The target is a peptidase A2 domain-containing protein from Bacillota.

Target sequence: MKIEYREGLLFTSVDLVYQGRRKKINNIVIDTGASETIISSDIVEDLDIFADPNDKIVSYYGVGGSIHNAFVKTIDEIKIGESKIKKAELDFGLIDINGEINGLLGLDILIDTEVIIDLKNMILKF

Starting nanobody, numbered sequentially along its chain: QWQLVESGGGLVQAGGSLRLSCTASGFTSSGSKMGWYRQTAGNEREWVAFIEDETDIEYADSVKGRFTISRDNAKNTVYLQMNSLKPEDTAVYYCAARRPLNWGGNIIWKFYWGQGTPVTVSS

Backbone model:
Amino acid sequence: MKIEYREGLLFTSVDLVYQGRRKKINNIVIDTGASETIISSDIVEDLDIFADPNDKIVSYYGVGGSIHNAFVKTIDEIKIGESKIKKAELDFGLIDINGEINGLLGLDILIDTEVIIDLKNMILKF
Amino acid sequence: QWQLVESGGGLVQAGGSLRLSCTASGFTSSGSKMGWYRQTAGNEREWVAFIEDETDIEYADSVKGRFTISRDNAKNTVYLQMNSLKPEDTAVYYCAARRPLNWGGNIIWKFYWGQGTPVTVSS
Repeated sequence: MKIEYREGLLFTSVDLVYQGRRKKINNIVIDTGASETIISSDIVEDLDIFADPNDKIVSYYGVGGSIHNAFVKTIDEIKIGESKIKKAELDFGLIDINGEINGLLGLDILIDTEVIIDLKNMILKF
Repeated sequence: QWQLVESGGGLVQAGGSLRLSCTASGFTSSGSKMGWYRQTAGNEREWVAFIEDETDIEYADSVKGRFTISRDNAKNTVYLQMNSLKPEDTAVYYCAARRPLNWGGNIIWKFYWGQGTPVTVSS
């Protein structure tokens, strides 16, 4: 599975499944320094993924003083290449106002997929 | 799956005391500060206290000398002892955990929030 190295970041794509709806999400940053995965809430509205008053909430306090709240959802499936994780708990929030980054793929997903990050060949191996 | 579960809120008369508890589960690494925020309707959450360990404890000026934060690592639980309560301490109290996160070469902070426990201080 291909990795794109650009602007100092490693980009890939994932597929999400929620309540029978499927979407491929591009421009996902591979982030081994993140304990948990976050997906842009803007690009998942067509999956019917919206904040609910009963959702768990997290906040991201960024450089320059920006604060972004995220809601937490359990997604039916997240797929990376041929590797699938069912019932994955993911954060959804605003992460890039320019729309160039659609999510950070963190250790919660990366470890469970048992992925090998091959930086020599710029691929994910499963 | 992470959880923060608060308890100990309620109704108390001014000058009284309450003890809040927050039990954390599903957090796999150390190095997080834990603590309390509080919120009244229509306002932003206000920081109250944080603790990492016995030597790294911080309080908001409005609660110094009245509130004491402590941690029981064996139970993964943080406590807030609230003494000499005032009507202006009335709020929903949220347990919080704060962890560093690397984002594009920058360190940012991620806050995890409990559901909140209401505290009412009557005159």

All structures and effects on binding described here are computed, and none has been tested by experiment.

## Design 1: Two tryptophans

What happens if W103V+W109N replaces two tryptophans in the binder's CDR3 loop with smaller residues?

Result: The design is expected to be a weaker binder. Neither it nor the starting nanobody can be placed reliably on the target, so contacts offer no explanation. The starting sequence remains the incumbent, the design on which changes are made.

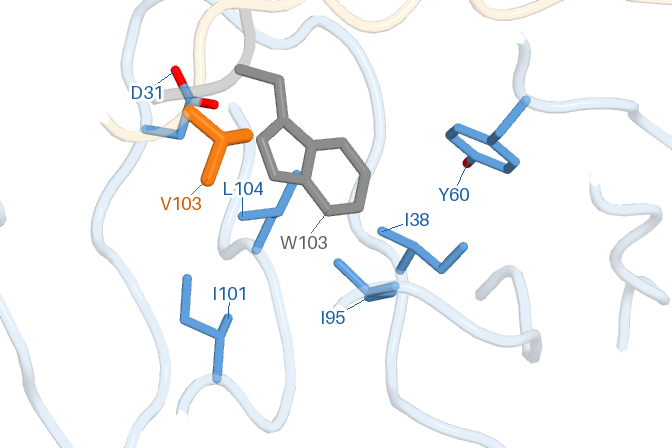
W103V is shown near target Asp31, Tyr60 and Leu104, with the old side chain gray, the new one orange and target residues blue. Each close-up shows one of several predicted models, with close polar atoms joined by dashes; only those that persist from model to model count as bonds in the text.

## Design 2: Isoleucine and arginine

How does W109I+K110R fare, keeping CDR3 position 109 hydrophobic and position 110 positive?

Result: The pair is predicted to impair binding. The binding geometry is again too uncertain to say why, and the incumbent stays.

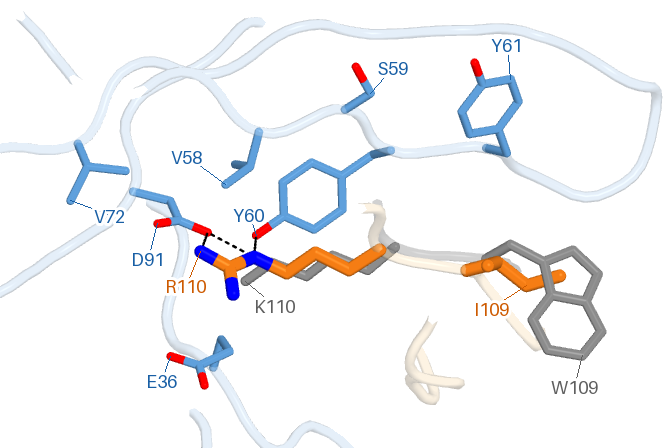
W109I+K110R is shown with target Glu36, Val58, Tyr60, Tyr61 and Asp91.

## Design 3: Glycine to leucine

What does G104L do by giving a flexible CDR3 position a hydrophobic side chain?

Result: This design is predicted to bind more tightly and becomes the incumbent. The model now settles on a binding geometry. The new leucine rests against the target's own Leu104, in a strand, while its backbone hydrogen-bonds to target Asp31, in a loop. Leucine probably supplies a nonpolar anchor that glycine cannot, and it may also restrain CDR3.

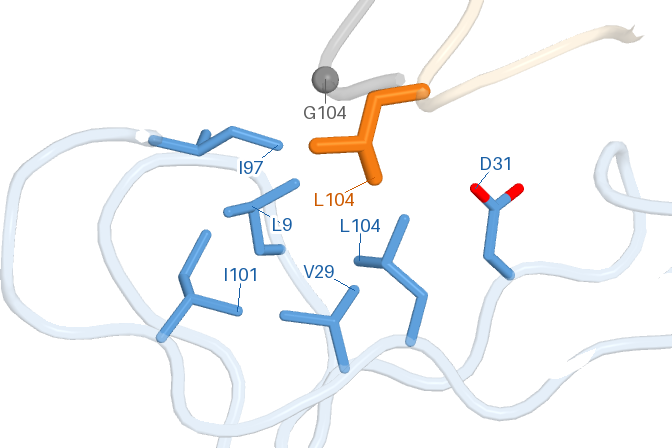
G104L is shown with target Leu9, Val29, Asp31 and Leu104.

## Design 4: Charge or ring

What follows when K110F trades a positive charge in CDR3 for an aromatic ring?

Result: The change is computed to be strongly unfavorable and is dropped. Binder Lys110 forms salt bridges with target Glu36 and Asp91, lies against Val58 and Tyr60, and hydrogen-bonds to that tyrosine. With phenylalanine, the binder has no dependable placement. A ring can offer nonpolar surface but no charge pairing, a likely reason for the loss.

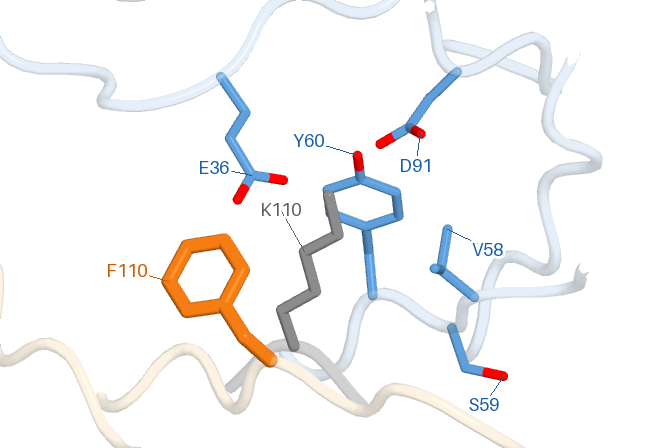
K110F is overlaid on the earlier design's pose, beside target Glu36, Val58, Tyr60 and Asp91.

## Design 5: Positions 29 and 102

What should we expect from S29F+N102S, which enlarges a CDR1 residue and shortens one in CDR3?

Result: The pair is expected to hurt, so the incumbent stands. Binder Ser29 has no consistent target partner, while Asn102 sits against target Gly33. The new design's position on the target is uncertain, and neither change can be blamed alone.

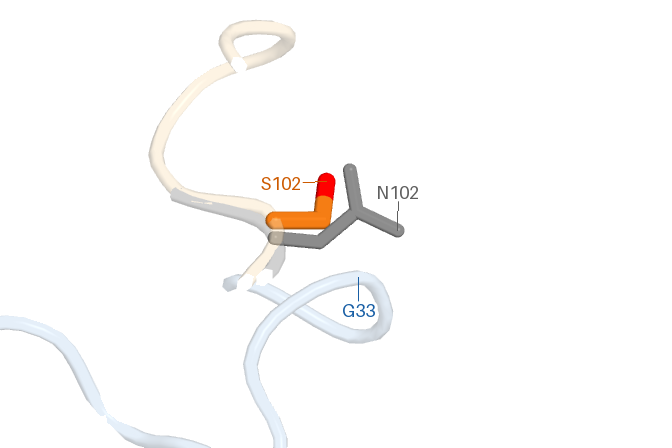
N102S is shown beside target Gly33.

## Design 6: Moving a ring

How does CDR3 respond when I108F+Y112L adds a ring at one position and removes one at another?

Result: The design is predicted to bind more weakly and is set aside. In the incumbent, Ile108 fits against target Tyr60, Gly62 and Val63, while Tyr112 hydrogen-bonds to target Glu36 and touches Val58. Leucine cannot make that bond, and phenylalanine may crowd its neighbors, but the variant yields no reliable complex in which to check either idea.

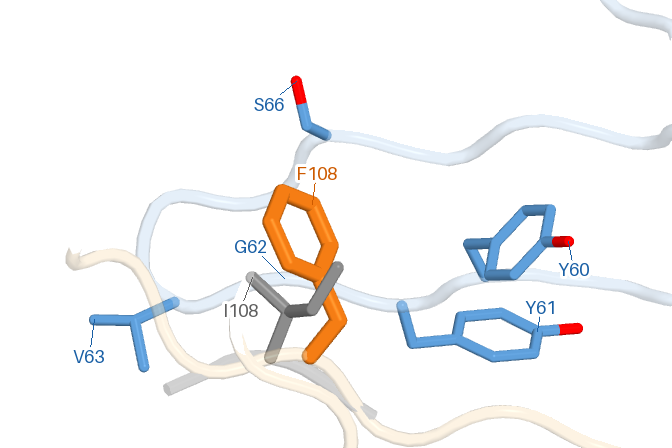
I108F is shown with target Tyr60, Gly62 and Val63.

## Design 7: Aspartate and methionine

What comes of L101D+W103M, which puts an acid and a flexible nonpolar chain into CDR3?

Result: This is expected to be a much stronger binder, and both changes enter the incumbent. Binder Leu101 leans on target Tyr60, whereas Asp101 meets the target's loop residue Ser35, hydrogen-bonding to its backbone and side chain. Binder Met103 keeps the tryptophan's contacts with target Tyr60 and Leu104 but gives up Ile38 and Val63.

Elsewhere, binder Leu104 reaches target Val29, binder Lys110 loses its salt bridge to target Asp91, and framework Trp113 leaves target Val58. A carboxylate suits serine's hydrogen-bond donors, and methionine may let the loop seat better, though the two contributions cannot be separated.

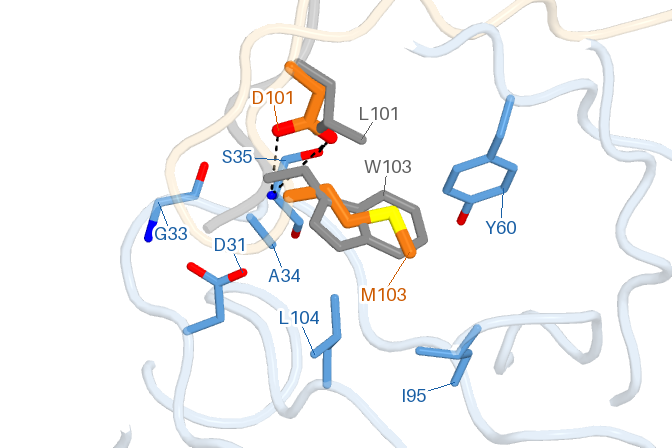
L101D+W103M is shown with target Ser35, Tyr60 and Leu104.

## Design 8: Valine and glutamine

Does it matter if I108V+K110Q trims one CDR3 side chain and neutralizes another?

Result: The pair is predicted to impair binding severely and is discarded. Binder Ile108 and Lys110 both touch target Tyr60, and the lysine also pairs with target Glu36. The variant cannot be positioned with confidence. As with K110F, losing the charge is a plausible cause, although the shorter valine may contribute.

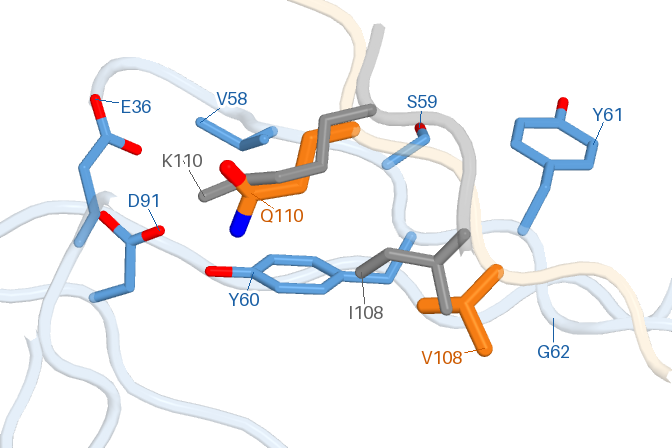
I108V+K110Q is overlaid on the earlier design's pose, near target Glu36, Val58 and Tyr60.

## Design 9: Redistributing charge

What is the effect of K33D+N102R, reversing a charge in CDR1 and adding one in CDR3?

Result: The combination is computed to be favorable and becomes the incumbent. Binder position 33 has no lasting target contact before or after. Binder Asn102 rests on target Gly33, while Arg102 only grazes Asp31, Gly33 and Ala34. Meanwhile, binder Leu104 gains contact with target Leu9. That fuller packing, or arginine's attraction to target Asp31, could explain the gain, but neither change is tested alone.

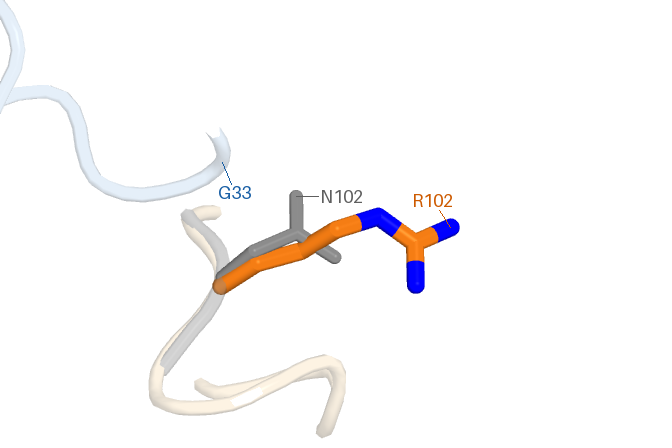
N102R is shown beside target Gly33.

## Design 10: Ring or amide

How does F111Q fare, replacing an aromatic CDR3 side chain with a polar one?

Result: Predicted binding is about the same, and the incumbent keeps Phe111. Either residue makes a backbone hydrogen bond with the backbone of target Ser59. Glutamine loses the ring's contact with target Tyr61, but binder Trp109 now lies against that tyrosine, which may compensate.

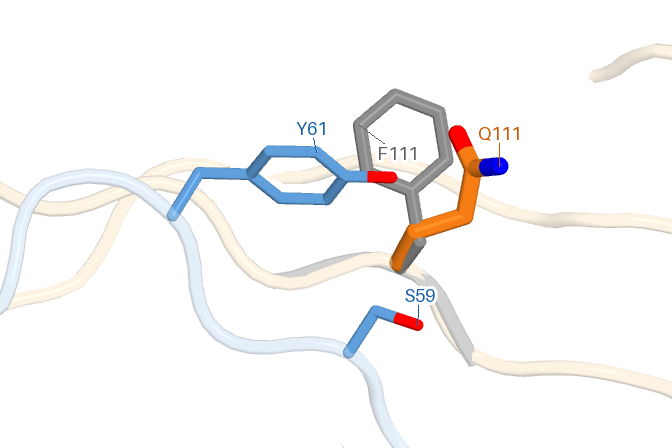
F111Q is shown with target Ser59 and Tyr61.

## Design 11: Neutral polar residues

What if D101S+L104N makes both of these CDR3 positions polar and uncharged?

Result: The design is predicted to bind far more weakly and is not kept. Binder Ser101 merely brushes target Ser35 and Glu36, without the aspartate's hydrogen bonds. Binder Asn104 retains the backbone bond to target Asp31 but loses the nonpolar cluster of Leu9, Val29 and Leu104. Binder Tyr112 also stops packing against target Glu36.

New backbone hydrogen bonds link binder Arg102 to target Ser35 and binder Gly105 to target Gly33. Apparently they cannot make up for the lost side-chain interactions.

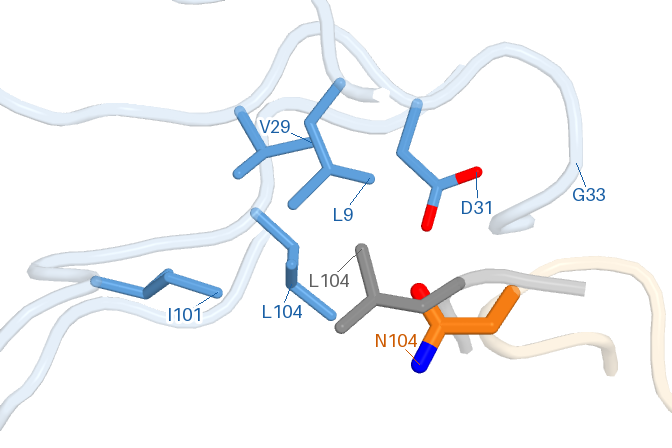
L104N is shown with target Leu9, Val29, Asp31 and Leu104.

## Design 12: Tryptophan and histidine

Where does I107W+Y112H lead, with more bulk at one CDR3 position and a smaller ring at another?

Result: These changes are expected to hurt greatly, leaving the incumbent in place. Binder Ile107 only skims target Val63, whereas Tyr112 lies against target Glu36 and Val58 and hydrogen-bonds to the glutamate. No trustworthy complex emerges for the variant, so either the added bulk or the altered ring could be responsible.

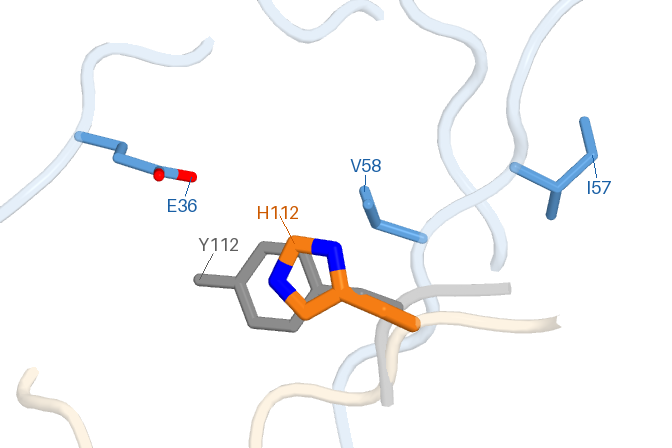
Y112H is shown with target Glu36, Ile57 and Val58.

## Design 13: Neighboring aromatics

What happens when F111Y+Y112H alters adjacent CDR3 residues but keeps both aromatic?

Result: The pair is computed to be unfavorable and is dropped. Binder Tyr111 preserves the backbone bond to target Ser59 and the contact with Tyr61. Binder His112 still hydrogen-bonds to target Glu36 and touches both it and Val58. With the same partners throughout, the contacts do not explain the decline.

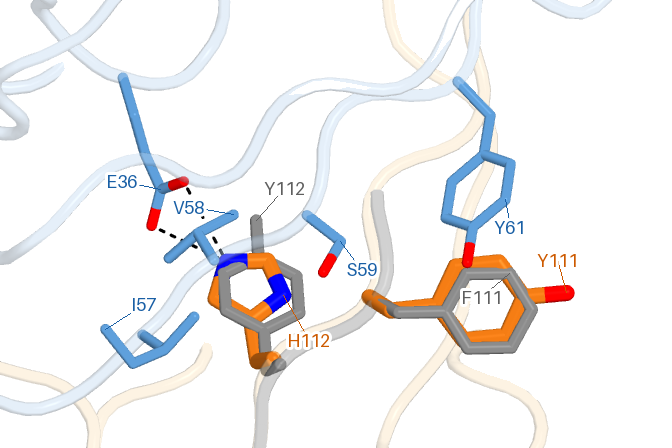
F111Y+Y112H is shown with target Glu36, Val58, Ser59 and Tyr61.

## Design 14: Positions 107 and 111

What does I107W+F111L do by shifting aromatic bulk along CDR3?

Result: The design is expected to be a much weaker binder, and the incumbent holds. Binder Trp107 makes only glancing contact with target Gly62 and Val63, and binder Ile108 loses target Tyr60. Binder Leu111 keeps the backbone bond to target Ser59 but cedes target Tyr61 to binder Trp109.

A similar handover has no evident cost with F111Q, so suspicion falls on I107W, which also appears in design 12. This remains an inference, since neither design isolates it.

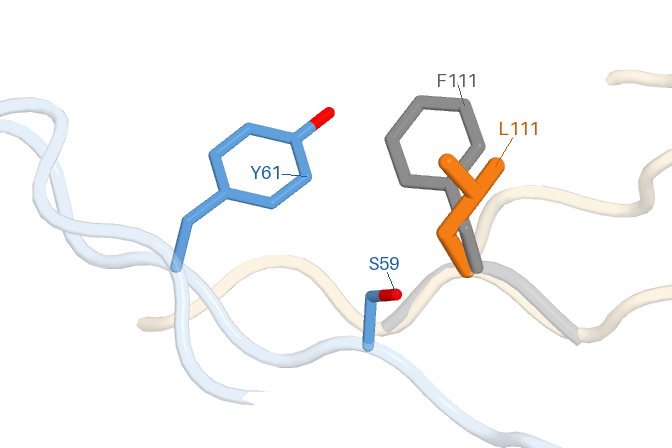
F111L is shown with target Ser59 and Tyr61.

## Design 15: Leucine and glutamine

How does glutamine in CDR3 behave alongside a new CDR1 leucine, in S32L+F111Q?

Result: Binding is predicted to be essentially unchanged, and neither change is adopted. Binder position 32 finds no regular partner as serine or leucine. Binder Gln111 keeps the backbone bond to target Ser59 and here both touches and hydrogen-bonds to Tyr61, while binder Arg99 gains a hydrogen bond to target Ser35. Such bonds may do little more than replace those made with water.

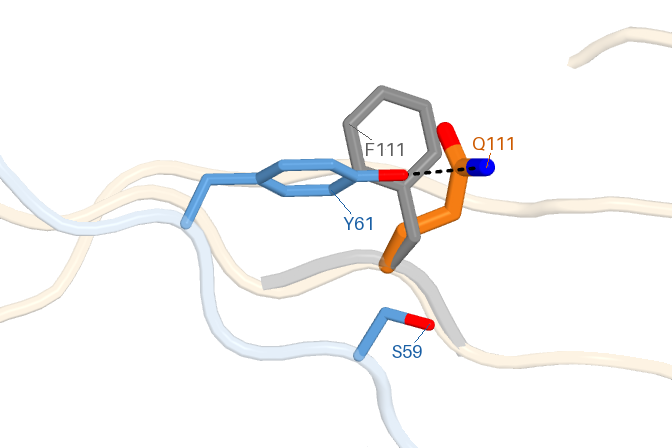
F111Q is shown beside target Ser59 and Tyr61.

## Design 16: Lysine and arginine

What follows if M103K+L104R places long, positive side chains side by side in CDR3?

Result: The pair is computed to be highly unfavorable and is rejected. Binder Met103 contacts target Tyr60 and Leu104, and binder Leu104 nestles among target Leu9, Val29 and Leu104. The charged variant has no well-defined position on the target, plausibly because burying charges against this nonpolar surface is costly.

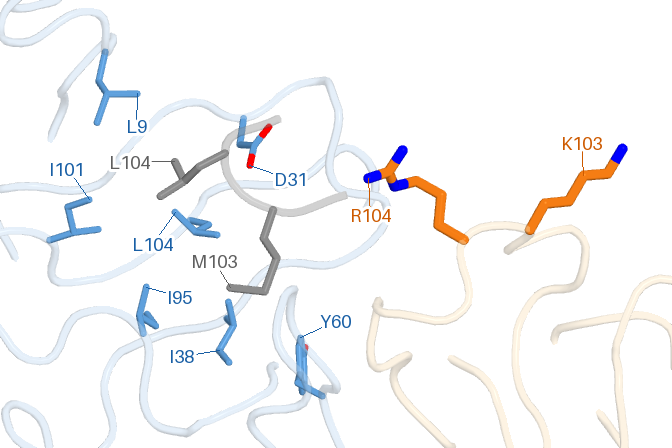
M103K+L104R is overlaid on the earlier design's pose, near target Leu9, Asp31, Tyr60 and Leu104.

## What the predictions favor

The best overall is design 9, carrying K33D+L101D+N102R+W103M+G104L. It is predicted to bind much more tightly than the starting nanobody, and its interface is modeled with confidence.

Final sequence: QWQLVESGGGLVQAGGSLRLSCTASGFTSSGSDMGWYRQTAGNEREWVAFIEDETDIEYADSVKGRFTISRDNAKNTVYLQMNSLKPEDTAVYYCAARRPDRMLGNIIWKFYWGQGTPVTVSS

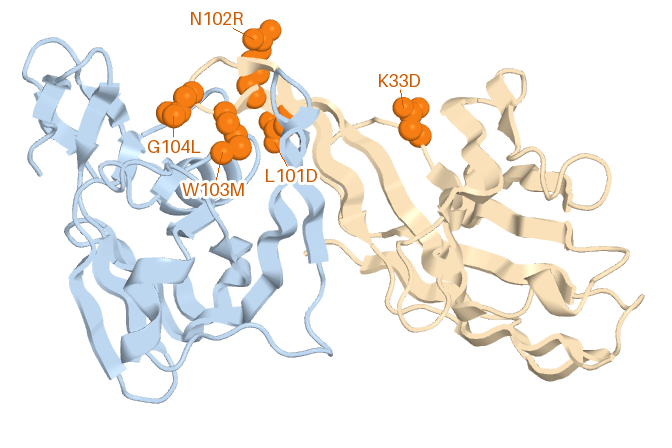
The final complex is shown with the target pale blue, the binder pale orange and side chains that differ from the start as orange spheres.

CDR3 carries most of the modeled interface. The predictions favor leucine at binder position 104, the only gain traced to a single change, against target Leu9, Val29 and Leu104. They also favor, as a pair, a flexible nonpolar Met103 against target Tyr60 and Leu104 and an Asp101 that hydrogen-bonds to target Ser35. Binder Asp33 and Arg102 are likewise favored together, despite little direct contact.

Further along the binder, the preferred residues are an aliphatic Ile108 against target Tyr60, and a positive Lys110 and hydrogen-bonding Tyr112 at target Glu36 and Val58. The backbones of binder Trp109, Phe111 and Trp113 pair with the target strand at Tyr61, Ser59 and Ile57, respectively, and position 111 also tolerates glutamine. In the framework, binder Gln1 meets target Lys87 and Glu89, and binder Trp2 meets target Lys56 and Val58.

The predictions argue against removing the binder's charge at 110. On the evidence of paired changes, they also disfavor charge at 103, polar or charged residues at 104, tryptophan at 107 and replacing Tyr112 with leucine or histidine. Above all, they favor keeping the target's nonpolar patch covered while giving its Ser35 and Glu36 matching polar partners.